Interviewer: The target is 6,7-dimethyl-8-ribityllumazine synthase from the Patescibacteria group: MQIEQDAAQMPSLQGAKIAILQAKWYHEHIDKMAEACAQLLKKAGCEPERHTLPGSLELPLAAQTLMRHAPPESPYDAVICFGAIMKGETYHFDMIMDMCSRGFTQVMLTEGVPIIMEVVPVSDLSQLVARSQDNNFNKGVEAALAAAEIIAWRRRVLS

The starting nanobody, numbered sequentially like the target, is: QVQLVESGGGMVQPGGSLRLSCAASGFTVKDANMSWVRRAPGKGPEWVSSILSRGIVKLYADSVKGRFTISRDNAKNTLYLQMNSLKPEDTALYYCAKRNEDFEDEEDDWGQGTQVTVSS

Structure prediction before any mutation:
């Protein structure tokens, strides 16, 4: 995969501290999102930390754990989360998506650290593979751009 | 309604060039994430290139890196694929796609494709 980026439209991330958290399930697909995201962050000047968690429900707590364990002199500027939830015929899908959304919102507002979240529904594994190759890249790229934009905004407002 | 019409395919010798066009209607190319996907004989769909984030980011498969260039003309509402240094393995039916960003099972919009054949 090759990424071309218009540098004039991507804020610099030099000096930023960013973590990428990814769920273990559907690793092949989630890793493509995370890798596209990481490559773009690197081009903007930030080498992100990478962490793998058991599942999507663990991501909000993992983000909070990282934020609270960061040295006071080196706080996180953003955390980016990638996960997948099987949509299928399970009656638990809506509940799990709601739990993730509420968890991320609570952590972000409690800790005062931006969280960019891409927790994707997966309805059919074969359909996911065929449909999602460049869609996974797109989600990873959009997450990196969102992180860069919110960090740049916060740098201006907090400076 | 969303419509995508590919053109510019044809027969070309190895090392040659073609420019594919995708005329779009029913949506604004500037505001969309768009892709080129190809299907070679006897193979499933293979992603080729994308233009994302209002044109800020262009992605290419490793198989076409350095040889293909994705672009768009927002005034003509048209997506392009410039293909240089063509190889026999680039022989395929090339589709233009509008990527639907909804997280809920929304299908992408596709054109009917344009054939590219690279042979001596």
């Amino acid at each position: 995969m090759q990424i071309e980026q218009d540098a004039a439209q991507m804020p610099s991330l030099q000096g930023a501290k960013i973590a990428i958290l990814q769920a273990k399930w559907y690793h092949e697909h989630i890793d493509k999102m995370a890798e596209a995201c990481a490559q773009l962050l690197k081009k903007a000047g930030c080498e992100p930390e990478r962490h793998t968690l058991p599942g999507s429900l663990e991501l909000p707590l993992a983000a909070q754990t990282l934020m609270r364990h960061a040295p006071p002199e080196s706080p996180y500027d953003a955390v980016i989360c990638f996960g997948a939830i099987m949509k299928g015929e399970t009656y638990h899908f809506d509940m799990i998506m709601d739990m993730c959304s509420r968890g991320f919102t609570q952590v972000m507002l409690t800790e005062g650290v931006p969280i960019i979240m891409e927790v994707v529904p997966v309805s059919d594994l074969s359909q996911l593979v065929a449909r999602s190759q460049d869609n996974n890249f797109n989600k990873g790229v959009e997450a990196a751009l969102a992180a860069a934009e919110i960090i740049a905004w916060r740098r201006r407002v907090l400076s | 309604q969303v419509q995508l019409v590919e053109s510019g395919g044809g027969m070309v010798q190895p090392g040659g060039s073609l420019r594919l066009s995708c005329a779009a209607s029913g949506f604004t190319v500037k505001d969309a994430n768009m892709s080129w996907v190809r299907r070679a004989p006897g193979k499933g769909p293979e992603w080729v290139s994308s233009i994302l984030s209002r044109g800020i980011v262009k992605l290419y498969a490793d198989s076409v890196k350095g040889r293909f260039t994705i672009s768009r003309d927002n005034a003509k509402n048209t997506l392009y694929l410039q293909m240089n240094s063509l190889k026999p393995e680039d022989t395929a039916l090339y589709y233009c796609a509008k990527r639907n960003e909804d997280f809920e099972d929304e299908e992408d919009d596709w054109g009917q494709g344009t054939q590219v054949t690279v042979s001596s």

Designer: Every structure and outcome here is computed, and none comes from a measurement.

Interviewer: What happens with I56→G in the binder's CDR2 and D105→E in its CDR3?

Designer: The start has no reliable pose, so the old contacts are unknown. The variant is predicted to bind far better and becomes the parent sequence. G56 makes no consistent contact, and E105 only grazes target S123 and Q127. Glycine may relieve crowding, but the contacts don't explain the gain, and neither edit can be credited alone.

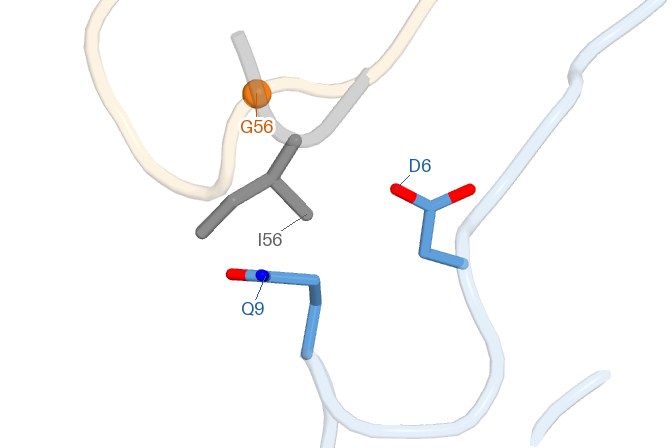
I56→G near target D6 and Q9, with the old side chain gray, the new residue orange and target residues blue. Here and below, any dashes link polar atoms that lie close in one sampled model; the description keeps to bonds found in a majority of the models.

Interviewer: And E107→D with D108→Y, both in CDR3?

Designer: E107 has no regular partner, and D108 brushes target S132. The pair comes out behind in the prediction and is dropped. The binder sits differently, with Y108 against target L57 and I96 and D107 just reaching target M86. That greasy contact may favor a poorer arrangement overall.

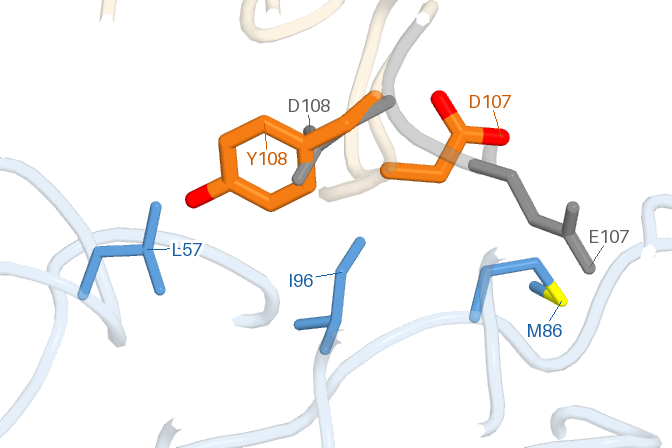
D108→Y and E107→D near target L57, M86 and I96, with the old binder laid onto the new pose.

Interviewer: In CDR2, S50 hydrogen-bonds to target D134, and G55 lightly touches target Q5, Q9 and L145. What about S50→H with G55→F?

Designer: Together they are predicted to impair binding, so neither stays. H50 bonds to target D134 and N138, and F55 lies against target Q9, M10, P11, L145 and E149. However, the pose shifts, and binder W47 loses target M1 and F137. The added bulk probably displaces existing packing.

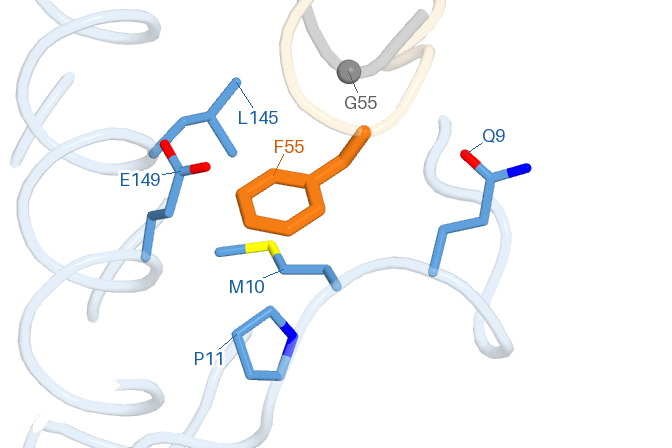
G55→F beside target Q9, M10, P11, L145 and E149.

Interviewer: How does L52→F fare, where the CDR2 leucine rests on target N138 and V141?

Designer: It is a predicted gain and joins the parent sequence. F52 keeps both contacts and adds target E142, with which binder R54 now forms a salt bridge. Binder S50 also gains a hydrogen bond to target N138. The broader ring seems to cover this helix more fully.

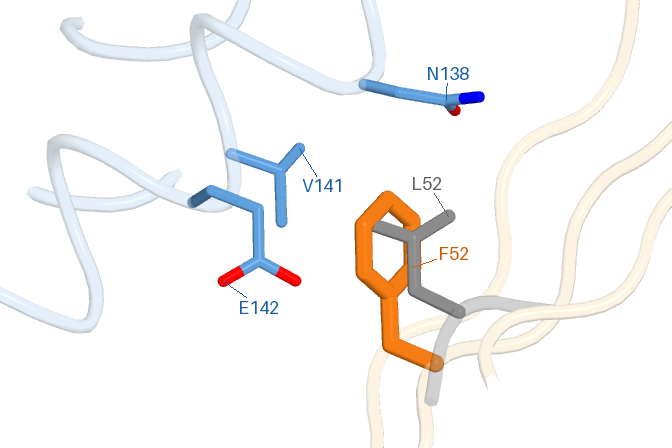
L52→F with target N138, V141 and E142.

Interviewer: What about G55→H with R99→S?

Designer: The G55 backbone hydrogen-bonds to target Q5, and R99 in CDR3 forms a salt bridge with target D134. The predicted loss is large, and both edits are left behind. No dependable pose emerges. Crowding at 55 or the missing charge pair could be responsible.

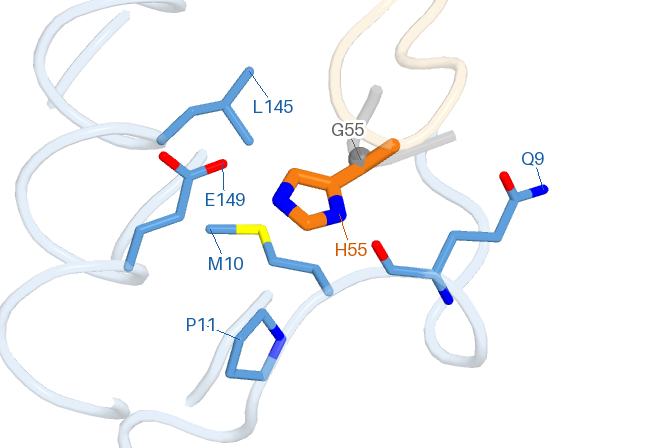
G55→H laid onto the parent pose, near target Q9, M10, P11, L145 and E149.

Interviewer: L59 in CDR2 nestles against target I3, F137 and V141. What does L59→D do?

Designer: It is expected to reduce affinity sharply, so leucine stays. The binder can no longer be placed with confidence. Aspartate would put a charge against a hydrophobic patch, where shedding its water is probably too costly.

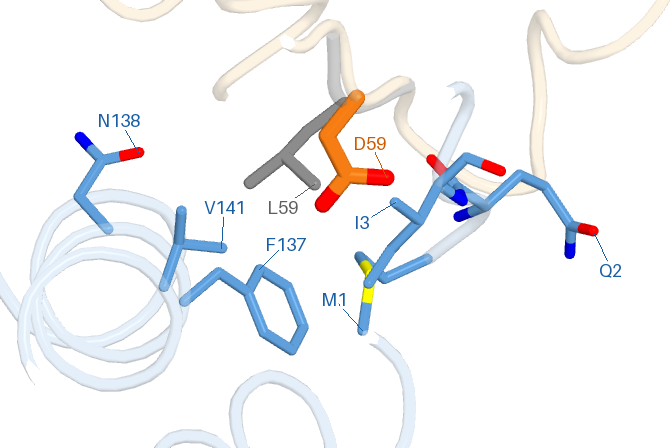
L59→D laid onto the parent pose, near target M1, I3, F137 and V141.

Interviewer: Suppose F52→L comes with R99→L?

Designer: F52 covers target N138, V141 and E142, while R99 pairs with target D134. This variant falls far behind in the prediction and is set aside. Binder L52 and R54 both lose target E142, and L99 leans on target R131 with no salt bridge. The drop exceeds the earlier gain from phenylalanine, suggesting that leucine at 99 adds its own cost.

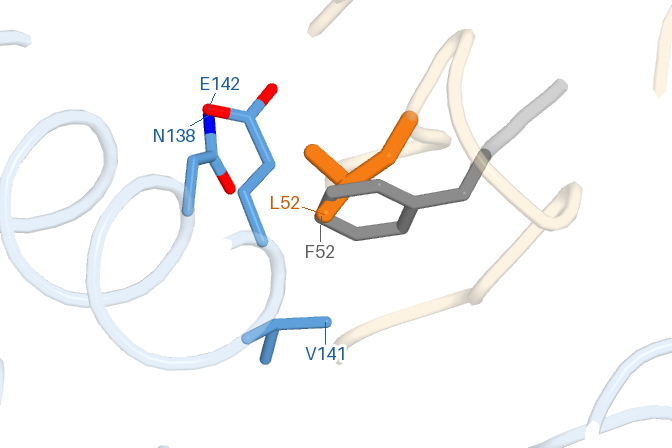
F52→L beside target N138, V141 and E142.

Interviewer: What about L59→M, at the leucine touching target I3, F137 and V141?

Designer: That is predicted to bind worse, leaving the parent sequence unchanged. M59 reaches target M1 and keeps I3 and F137 but gives up V141, and binder S50 loses its bond to target N138. A flexible, unbranched chain may fill this patch less snugly.

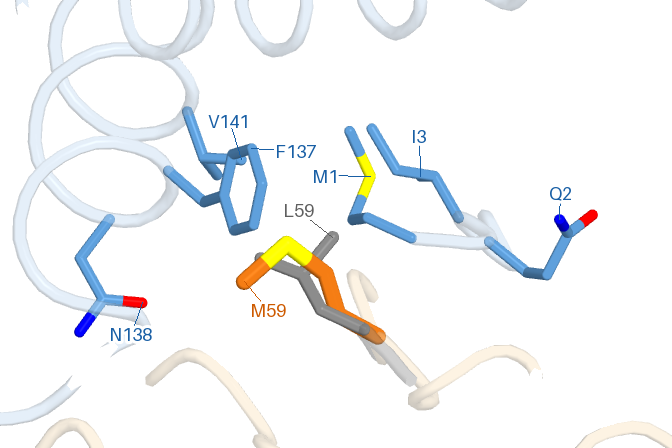
L59→M among target M1, I3, F137, N138 and V141.

Interviewer: And G55→Y with K58→V, both in CDR2?

Designer: G55 bonds to target Q5, and K58 lies against target E4, pairing backbone to backbone. The result is a predicted loss, so neither is kept. Y55 meets target Q9, M10, P11 and E149, and V58 touches target Q5. As the binder shifts, its G56 loses a backbone bond to target D6, and its V57 leaves target L40 and V141. The ring may pry the loop away, though valine could contribute.

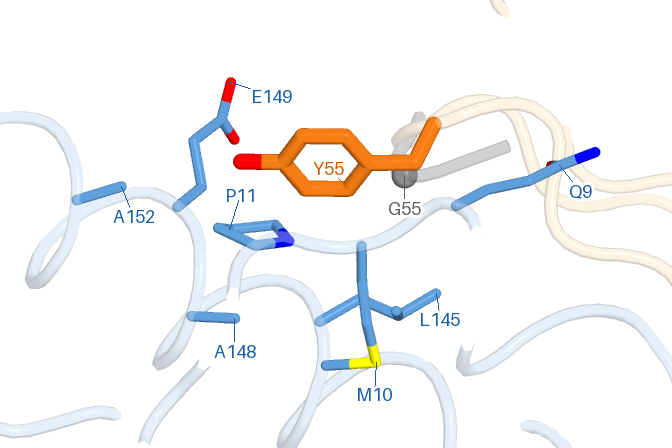
G55→Y near target Q9, M10, P11 and E149, with the old binder laid onto the new pose.

Interviewer: L59 sits on target I3, F137 and V141, and R99 pairs with target D134. What follows from L59→I with R99→N?

Designer: The variant comes out ahead in the prediction and becomes the parent sequence. I59 holds leucine's partners and adds target M1. N99 trades the salt bridge for a hydrogen bond to target N138. Binder W47 gains target N135, while binder E104 loses its links to target R131 and K139. Fuller packing may outweigh the lost charge pairs, but the edits' contributions can't be separated.

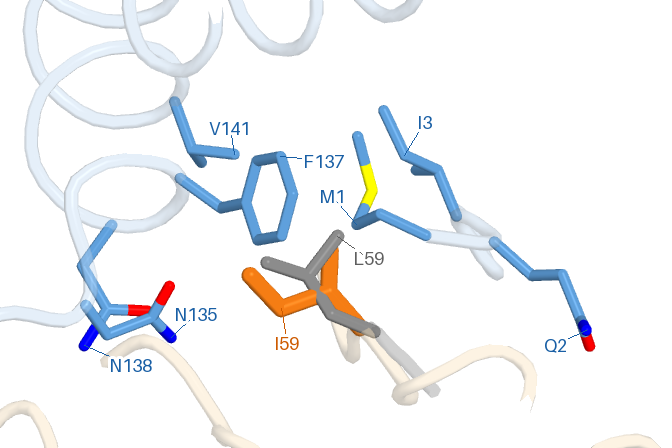
L59→I among target M1, I3, N135, F137 and V141.

Interviewer: How about S35→T in CDR1, together with F52→I?

Designer: S35 hydrogen-bonds to target N138, and F52 spans target N138, V141 and E142. Binding is predicted to be much worse, and the edits are discarded. I52 keeps those partners, but T35 only skims target D134 and N138. The pose moves, breaking the backbone bonds from binder G55 and G56 to target Q5 and D6. Branching near the backbone may fit poorly at either site.

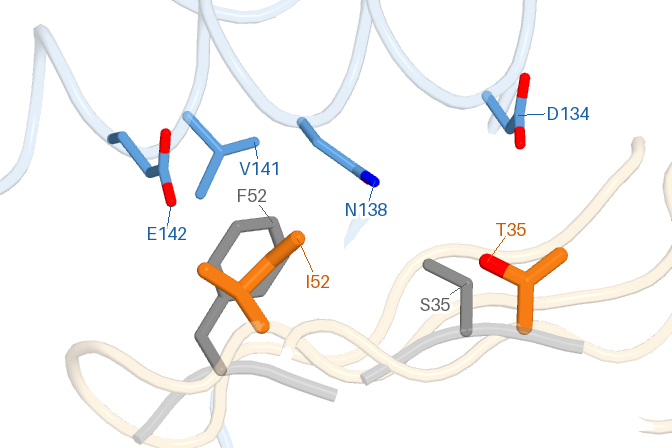
F52→I and S35→T with target D134, N138, V141 and E142.

Interviewer: What does G55→N do alone, at the glycine whose backbone bonds to target Q5?

Designer: It is predicted to impair binding severely, so glycine remains. There is no trustworthy pose to inspect. Every variant replacing G55 has fallen behind, and this one isolates the position. The loop probably needs glycine's small size or its unusual backbone angles.

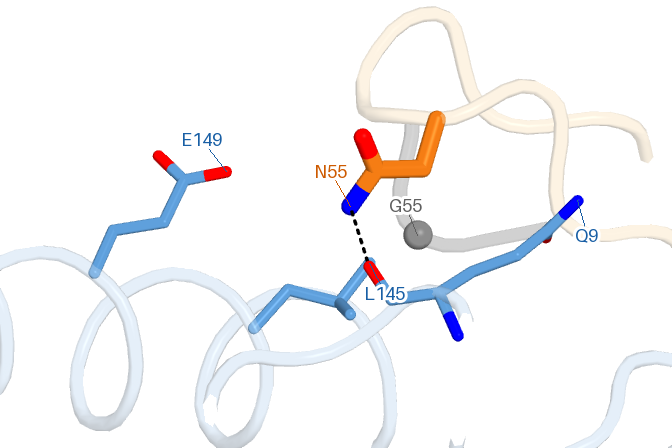
G55→N near target Q9, L145 and E149.

Interviewer: And F52→I with E105→S?

Designer: F52 contacts target N138, V141 and E142, and E105 now forms a salt bridge with target K87. A large predicted loss keeps both out of the parent sequence. In a shifted pose, I52 misses target V141, S105 finds no lasting partner, and binder R54 loses its salt bridge to target E142. Reduced packing and lost charge pairing may both matter.

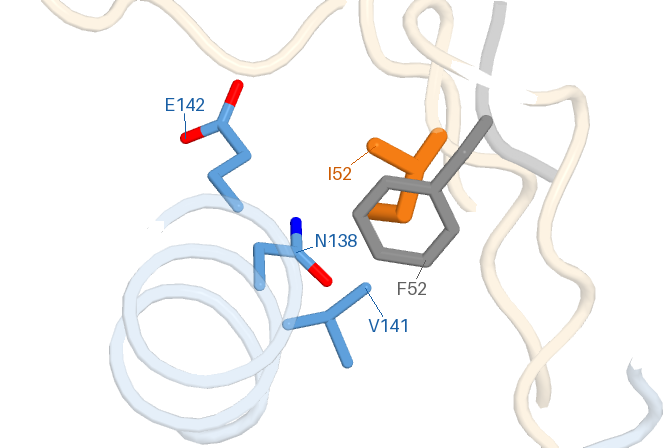
F52→I beside target N138, V141 and E142.

Interviewer: What about F52→H, changing the ring that lies on target N138, V141 and E142?

Designer: Affinity is expected to fall steeply, and phenylalanine is retained. The variant has no well-defined placement. Histidine is smaller and more polar, so, taken with the leucine result, this suggests the site prefers a broad hydrophobic face.

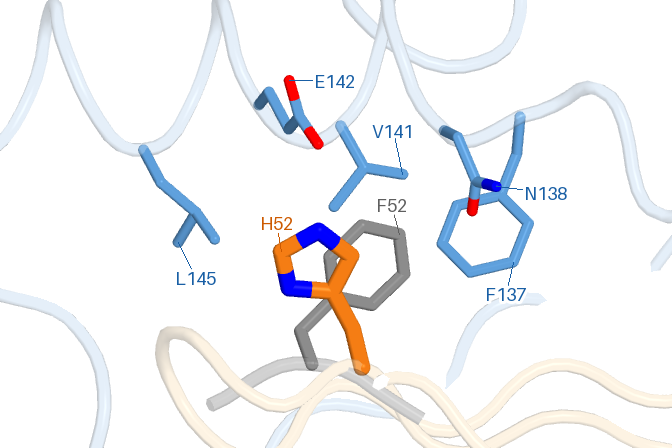
F52→H near target F137, N138, V141, E142 and L145.

Interviewer: I59 touches target M1, I3, F137 and V141, and N99 bonds to target N138. How do I59→M and N99→H fare?

Designer: They come out far behind in the prediction and are not carried forward. Yet M59 keeps those partners and adds target N138, and H99 preserves the hydrogen bond. Binder W47 loses target N135, but the contacts hardly explain so large a drop. Methionine also trailed leucine, so shape may play a part.

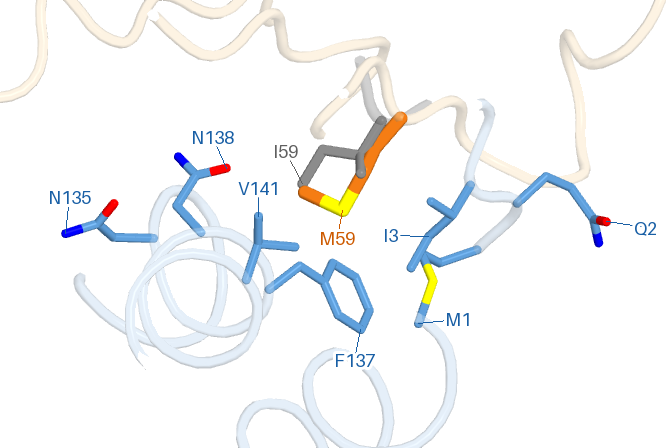
I59→M among target M1, I3, F137, N138 and V141.

Interviewer: What happens with V57→L and D108→N?

Designer: V57 in CDR2 tucks against target L40 and V141, while D108 in CDR3 grazes target Q133. The pair is predicted to bind far worse and is dropped. Its pose is uncertain. Since D108 makes so little contact, an oversized leucine is the likelier cause, though no variant isolates it.

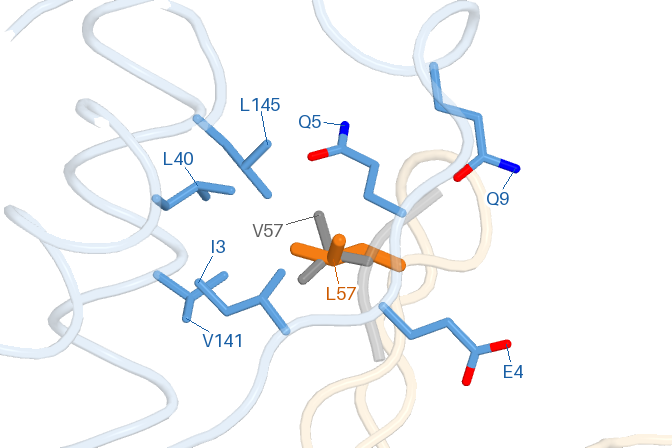
V57→L near target I3, Q5, L40, V141 and L145.

Interviewer: And S50→L, where the serine now hydrogen-bonds to target N135 and N138?

Designer: That brings a large predicted loss, so serine stays. No convincing pose is found. Leucine's side chain cannot make those bonds and probably crowds a tight polar site, as histidine may have done earlier.

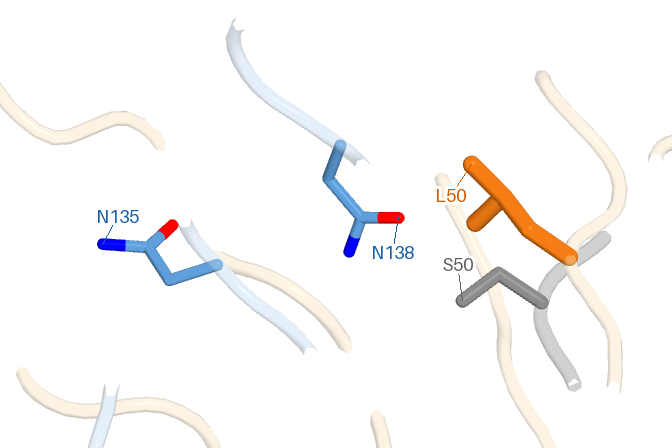
S50→L beside target N135 and N138.

Interviewer: Which design is best overall?

Designer: The one carrying L52→F, I56→G, L59→I, R99→N and D105→E, which has a confidently modelled interface and is predicted to bind far better than the start: QVQLVESGGGMVQPGGSLRLSCAASGFTVKDANMSWVRRAPGKGPEWVSSIFSRGGVKIYADSVKGRFTISRDNAKNTLYLQMNSLKPEDTALYYCAKNNEDFEEEEDDWGQGTQVTVSS

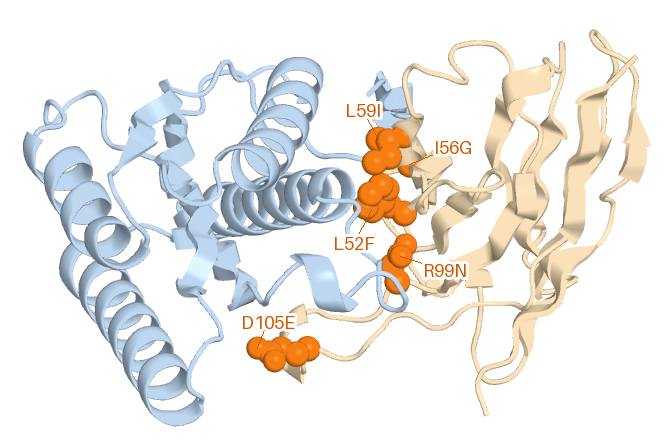
The final complex, with the target pale blue, the binder pale orange and side chains that differ from the start as orange spheres.

Interviewer: What does this target want from a binder?

Designer: The predictions favor a CDR2 that runs closely along the target's N-terminal segment. The backbones of binder G55, G56, K58 and framework Y60 bond to target Q5, D6, E4 and Q2, respectively, and glycine at 55 and 56 appears to allow that approach.

They also favor well-fitted hydrophobic side chains around target V141: phenylalanine at binder position 52, valine at 57 and isoleucine at 59, with framework W47 covering target M1 and F137. Target N138 is best served by small polar partners, namely binder S35, S50 and N99. Complementary charges complete the modelled interface, pairing binder R54 with target E142 and E149, and binder D102, E105 and E107 with target K139, K87 and R131, respectively.

In the binder, the predictions argue against a side chain at 55, bulk at 50, a smaller or more polar residue at 52, and aspartate or methionine at 59. New contacts tend not to pay when they displace the backbone pairing or packing already there.